Student: The target is PatD, the heterocyst frequency control protein from Cyanophyceae, or possibly one domain of it: MLSTIFTLQRRLVELLNETTATEYILMQRFGETEATLPELESLDHVKERLRTSYNRLYRLLQQVTESQPAATADTLNLLYRTIEDGEAIVDASAASIQEIKMDWNLL

The starting design is a 76-residue minibinder: DDPRVIKMTKDGIDFTFYVFAVKYGLEVYAVAEDKNGNKYYKVLEVRFDDDDMIYSDDQYEEAVNAVADAIIKKAQ

Folding the sequences together gives this model.
Amino acid sequence: MLSTIFTLQRRLVELLNETTATEYILMQRFGETEATLPELESLDHVKERLRTSYNRLYRLLQQVTESQPAATADTLNLLYRTIEDGEAIVDASAASIQEIKMDWNLL
Amino acid sequence: DDPRVIKMTKDGIDFTFYVFAVKYGLEVYAVAEDKNGNKYYKVLEVRFDDDDMIYSDDQYEEAVNAVADAIIKKAQ
């Protein structure tokens, strides 16, 4: 469980950095235009989802490790769902960022 | 800030959608797998005129079908 959480958090941070870098390069090379604005807004929303997933994993892990005599079933269930949702969000976001990079010749 | 999770099968592809209500639309994260084990992913924002972030079930259905159709077209 700990290894899975840390692996997912690493993926989230790496992808958050890639999302931010893609946003920066897109703005630097093309600016905010009617053509780029949908992509920039999408990257902003993806950034928020990655950040939220990371922060929730951090909070839930803290709750689990600080709970005595054990974490509640509700907390563990929320943690498992957060892991599953986070993995899906990372996979879909990574593909979306690659598509943006391809469409705008940023690769 | 929890997504609505929607599952469907269309044209032999199994989809799971994670749908977030945002200002002026639905943000859809899609994970899909076909019968051969090929995986597909997409993020798409489906825009609506509403700015109160409250969307009907028909709007959710419209959004996930748009994303499903986009993935099916790409898989062909």

Where do they meet?

Tutor: The binder lays its strands across the target's helices. The target offers a nonpolar patch of V46, A88, I89 and A92, bordered by H45, S96, basic R49 and R56, and acidic E41, D85 and E99. All structures here are computed, and the binding outcomes come from assessing those models, not from measurement. Each mutant is compared with the template, the best design so far.

Student: Does V to D at position 43 hurt the binder's binding?

Tutor: Yes, it is predicted to hurt badly. The binder's V43, on strand 4, rests against the target's A92 and S96, and with aspartate no reliable pose emerges. Burying a charge there is probably costly.

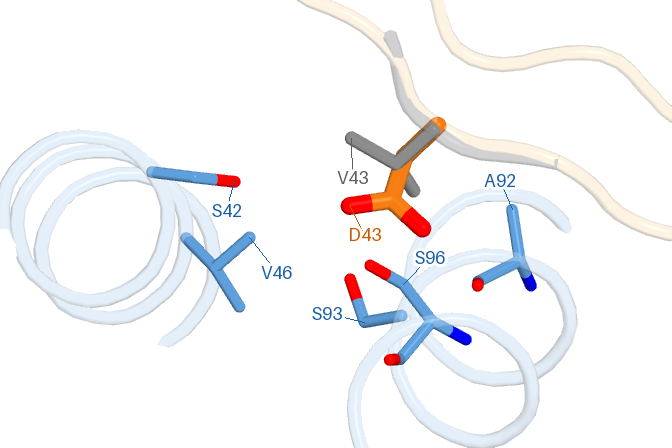
V to D at position 43, overlaid on the template's pose near target A92 and S96, with the old side chain gray, the new one orange and target residues blue. Each close-up shows one of several predicted models, with close polar atoms joined by dashes; a bond that most other predictions lack is treated as absent in the text.

Student: With A to K at position 66, does the mutant hold onto the target as well as before?

Tutor: Yes, about as well in the prediction. Neither residue makes lasting contact with the target from this spot on the binder's helix. The template stays.

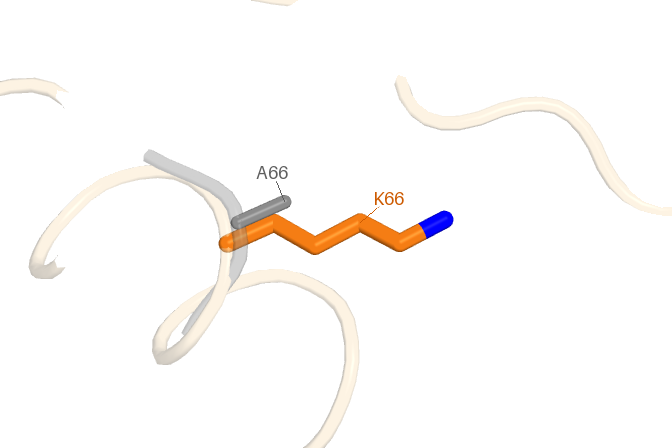
A to K at position 66, with no target residue close enough to draw.

Student: What's the effect of Y to G at position 24, K to P at position 39 and E to K at position 45 together?

Tutor: Negative, and strongly so in the prediction. The binder's loop residue Y24 and strand 4 residue K39 have no steady partners, while its E45 only grazes the target's H45. Yet the mutant finds no dependable pose, and those sparse contacts don't explain why.

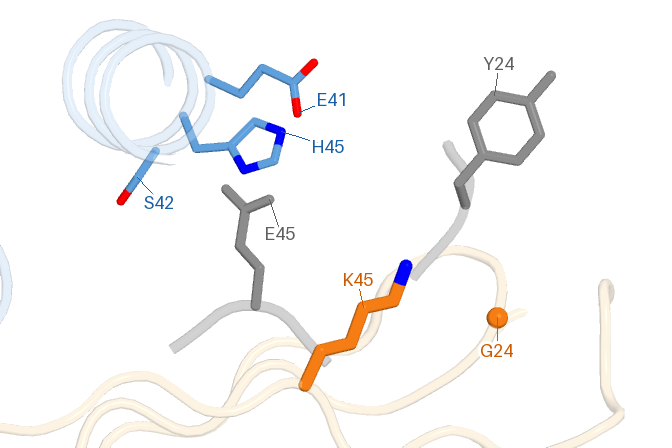
E to K at position 45 and Y to G at position 24, with target E41, S42 and H45.

Student: Does K to E at position 74 leave affinity intact?

Tutor: No, predicted affinity drops sharply. K74, on the binder's helix, forms a salt bridge with the target's E99, and the mutant has no convincing pose. Reversing the charge likely turns attraction into repulsion.

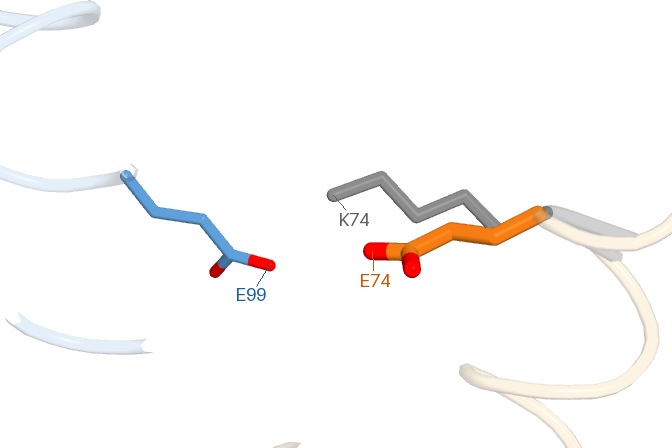
K to E at position 74, overlaid on the template's pose beside target E99.

Student: Does pairing K to P at position 39 with E to K at position 45 raise, lower or preserve binding?

Tutor: It lowers predicted binding greatly, again leaving no reliable pose, so the loss occurs even with the binder's Y24 in place. Proline lacks the backbone hydrogen that strands use to pair and could disturb strand 4, but this mutant can't separate the two mutations.

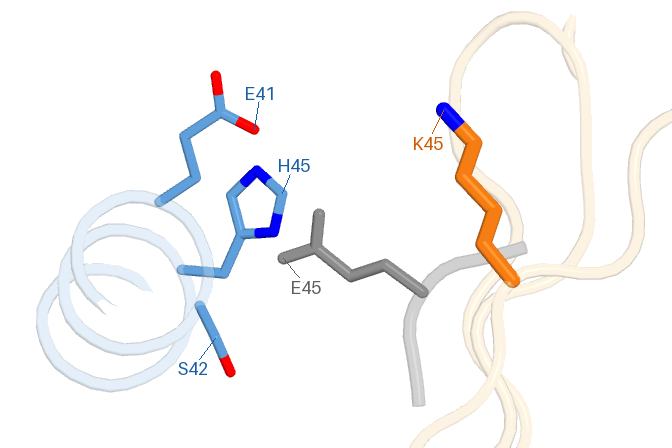
E to K at position 45, with target E41, S42 and H45.

Student: With Y to G at position 24, A to K at position 66 and A to I at position 70, does the mutant gain or lose affinity?

Tutor: It gains predicted affinity and becomes the template, with all three mutations. None of these positions touches the target steadily, before or after, and the binder's Y29 even loses contact with the target's V46, so contacts don't account for the gain. Glycine might ease the loop's turn, or isoleucine might brace the helix, but neither is isolated.

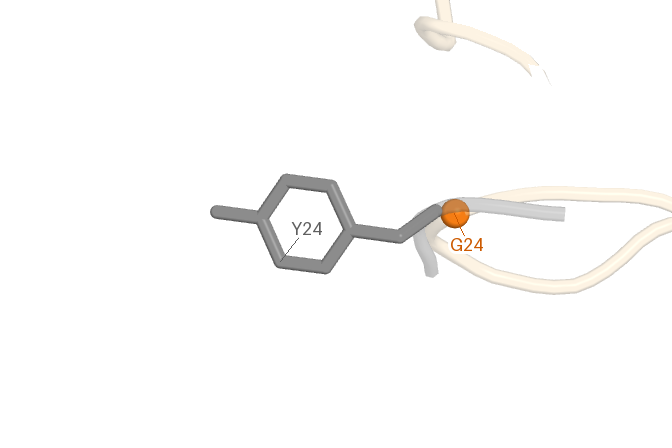
Y to G at position 24, with no target residue within drawing range.

Student: Does combining E to P at position 27, Y to N at position 41 and K to E at position 42 hurt binding?

Tutor: Yes, severely, according to the model, which settles on no trustworthy pose. In the template, E27 on strand 3 pairs with the target's R49. On strand 4, Y41 covers the target's D91, A92 and A95, and K42 pairs with its E99. Losing salt bridges, shedding a ring and putting proline in a strand could each contribute.

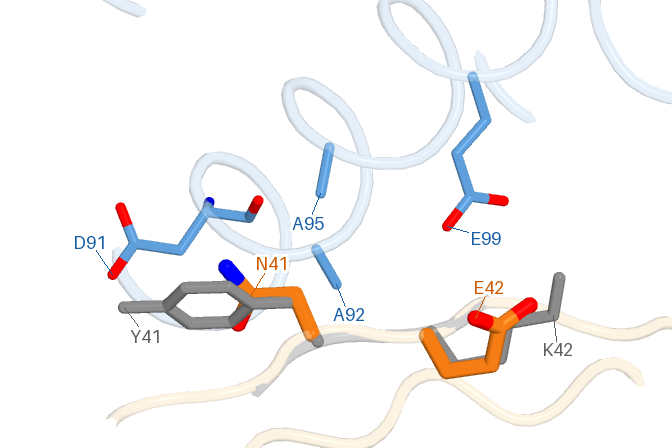
Y to N at position 41 and K to E at position 42, overlaid on the template's pose near target D91, A92, A95 and E99.

Student: Does the mutant with Y to F at position 29 hold on as well as the template?

Tutor: No, it is predicted to hold on less well. The binder's Y29, on strand 3, lies against the target's R49, I89 and A92. Phenylalanine keeps these and adds V46, but the hydrogen bond from binder E45 to target H45 disappears. The hydroxyl may suit the polar edge of this patch, though no contact shows that directly.

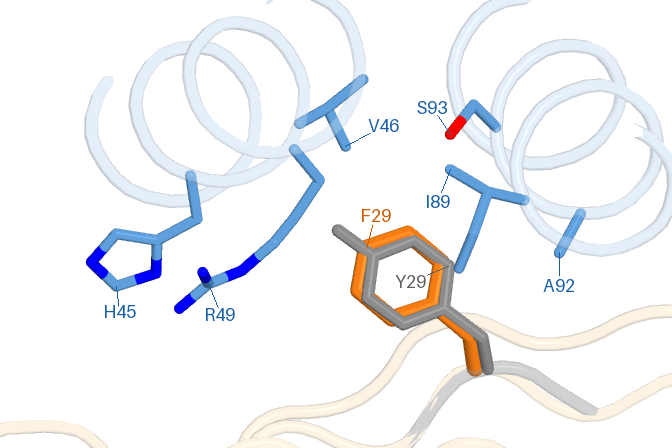
Y to F at position 29, among target H45, V46, R49, I89 and A92.

Student: What's the effect, of Y to R at position 18 with Y to V at position 29?

Tutor: Negative, as computed. On the binder's strand 2, R18 keeps tyrosine's contacts with the target's D85 and A88 and adds a salt bridge to D85. But V29 only brushes the target's A88, I89 and A92, and no longer reaches R49. Valine seems too short to fill the ring's space, although both mutations are in play.

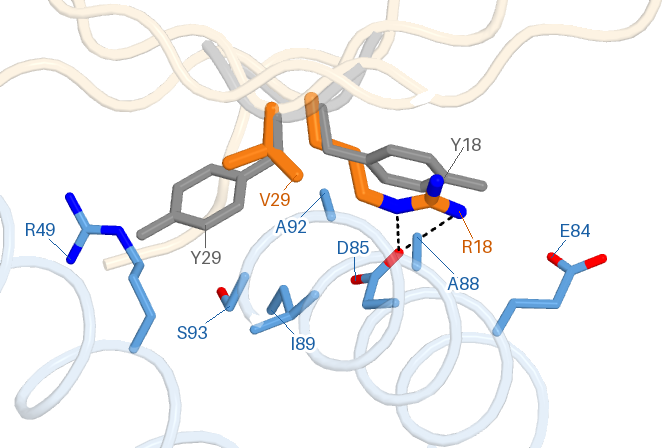
Y to V at position 29 and Y to R at position 18, with target R49, D85, A88, I89 and A92.

Student: Is affinity intact after D to E at position 2, F to V at position 20 and K to E at position 42?

Tutor: No, modelled affinity falls steeply, and the binder sits differently. Its loop residue 2 loses the salt bridge to the target's R56. On strand 2, F20 lies against the target's R49 and I89, whereas V20 just skims R59. Binder residue 42 trades the target's E99 for R81. That new salt bridge belongs to a poorer pose, and no single mutation can be blamed.

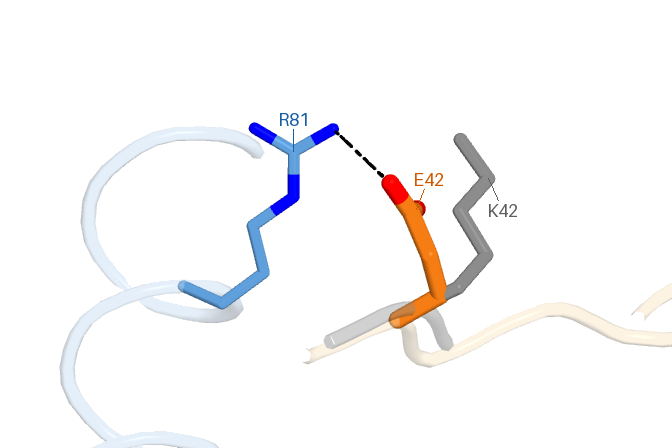
K to E at position 42, with the old binder overlaid on the new pose beside target R81.

Student: Does D to W at position 1 raise, lower or preserve binding?

Tutor: It lowers predicted binding by a wide margin, with no credible pose. The binder's D1 only lightly touches the target's R49 and T52, which hardly explains so large a loss. Perhaps its charge matters near that arginine, or tryptophan is too bulky.

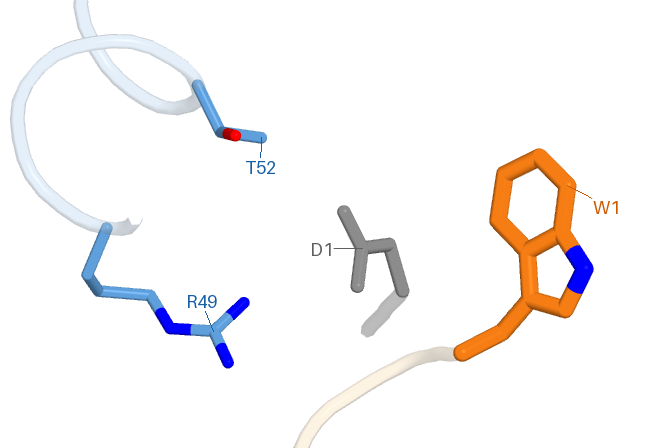
D to W at position 1, overlaid on the template's pose near target R49 and T52.

Student: Does Y to R at position 18 alone gain or lose affinity?

Tutor: It gains predicted affinity, and R18 joins the template. Arginine's long chain still lies along the target's D85 and A88, while its charged tip pairs with D85, a good match for an acidic edge. This also points to V29 as the cause of the loss when the two are combined.

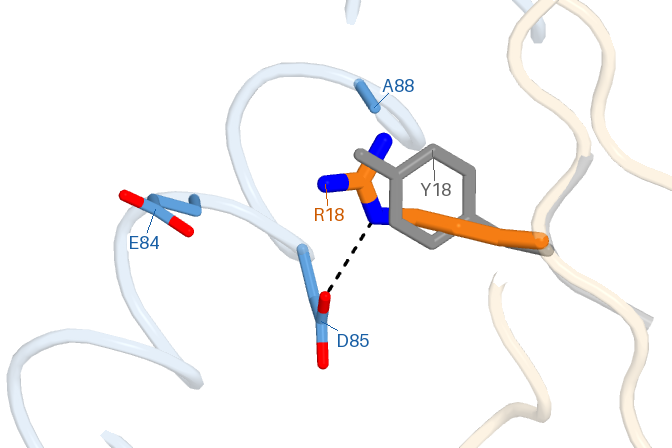
Y to R at position 18, with target E84, D85 and A88.

Student: Does D to N at position 1 with A to D at position 30 hurt binding?

Tutor: Yes, heavily in the prediction, and no pose is well defined. In this template, the binder's D1 forms a salt bridge with the target's R49, which neutral asparagine cannot make. The binder's A30, on strand 3, scarcely meets the target's A92, and a charge there might upset the fold. Either could be responsible.

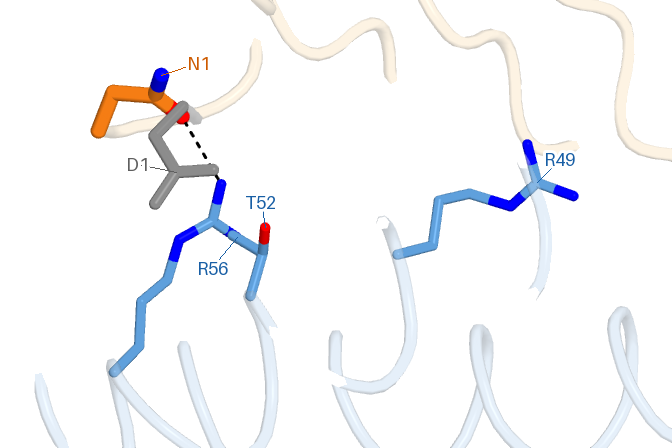
D to N at position 1, with target R49, T52 and R56.

Student: With only E to K at position 45, does the mutant hold on as well as before?

Tutor: Yes, about as well, the model suggests, so the template stays. The binder's E45 hydrogen-bonds to the target's H45. Lysine merely grazes it, but the binder's E27 now leans on and hydrogen-bonds to that histidine, perhaps compensating. This makes P39 the likelier culprit in the earlier pair, although the template has since changed.

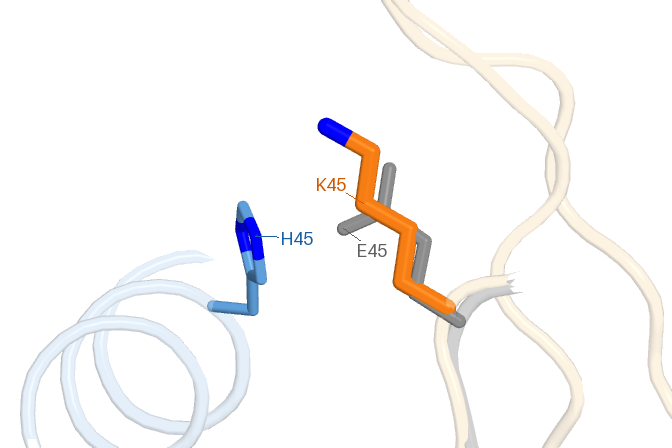
E to K at position 45, beside target H45.

Student: What's the effect of V to S at position 43 with E to T at position 45?

Tutor: Positive, by prediction, and both mutations enter the template. The binder's S43 keeps valine's contact with the target's A92 and hydrogen-bonds to S96, including through the backbone. Unlike aspartate, serine offers polarity without charge. The binder's T45 nestles against the target's H45 instead of hydrogen-bonding to it, and E27 supplies that bond, while Y41 loses the target's A92 and A95. The credit can't be divided between the mutations.

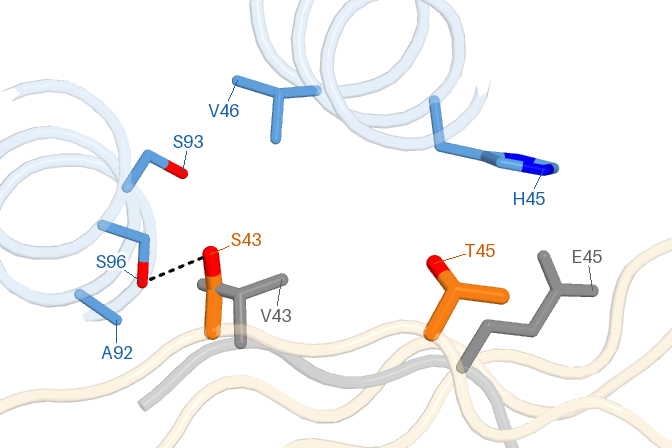
V to S at position 43 and E to T at position 45, with target H45, A92 and S96.

Student: Do R to H at position 18, K to T at position 23 and E to L at position 27 leave affinity intact?

Tutor: No, expected affinity plunges, and the pose changes. The binder's R18 gives up salt bridges to the target's E84 and D85, with H18 meeting Y54 and Y58 instead. Binder loop residue 23 loses its faint touch on the target's H45. L27 sits by the target's V13 and E14, away from glutamate's partners H45 and R49. Removing those charged anchors together plausibly unseats the binder.

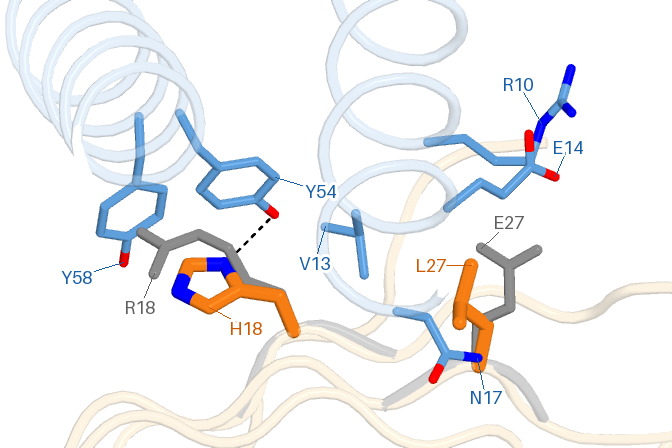
R to H at position 18 and E to L at position 27, with the old binder overlaid on the new pose near target V13, E14, Y54 and Y58.

Student: Which design is best overall?

Tutor: The template carrying R18, G24, S43, T45, K66 and I70. It has a confidently modelled interface and far better predicted binding than the start: DDPRVIKMTKDGIDFTFRVFAVKGGLEVYAVAEDKNGNKYYKSLTVRFDDDDMIYSDDQYEEAVNKVADIIIKKAQ

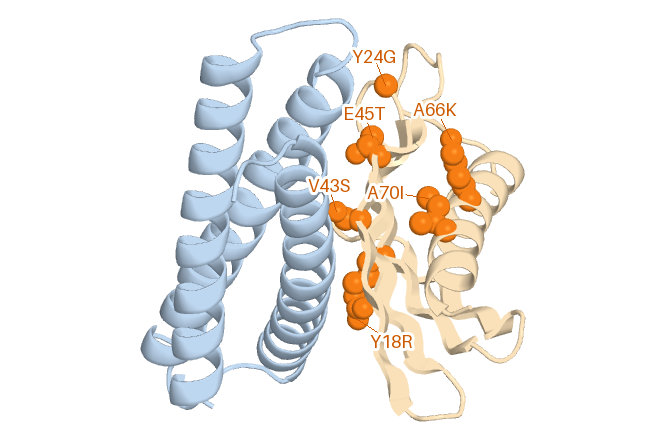
The final complex, with the target pale blue, the binder pale orange and side chains that differ from the start as orange spheres.

Student: So what does this target want from a binder?

Tutor: The predictions favor a nonpolar center ringed by complementary charges. The binder's F20 and Y29 cover the target's I89 and R49, with tyrosine preferred at 29, while V31 meets the target's A88 and Y41 its D91.

Around them, the models keep acids at binder positions 1 and 27 for the target's R49, and at 2 for R56. They favor arginine at 18 for the target's E84 and D85, and lysines at 42 and 74 for E99. The binder's R47 also pairs with the target's E41, though no mutant tests it. Small, neutral hydroxyl side chains at binder positions 43 and 45 do well together, facing the target's S96 and H45.

The predictions argue against aspartate at 43, tryptophan at 1, a reversed charge at 74 and smaller side chains at 29. Strand prolines, valine at 20 and glutamate at 42 also look risky, though that evidence comes only from combined mutations.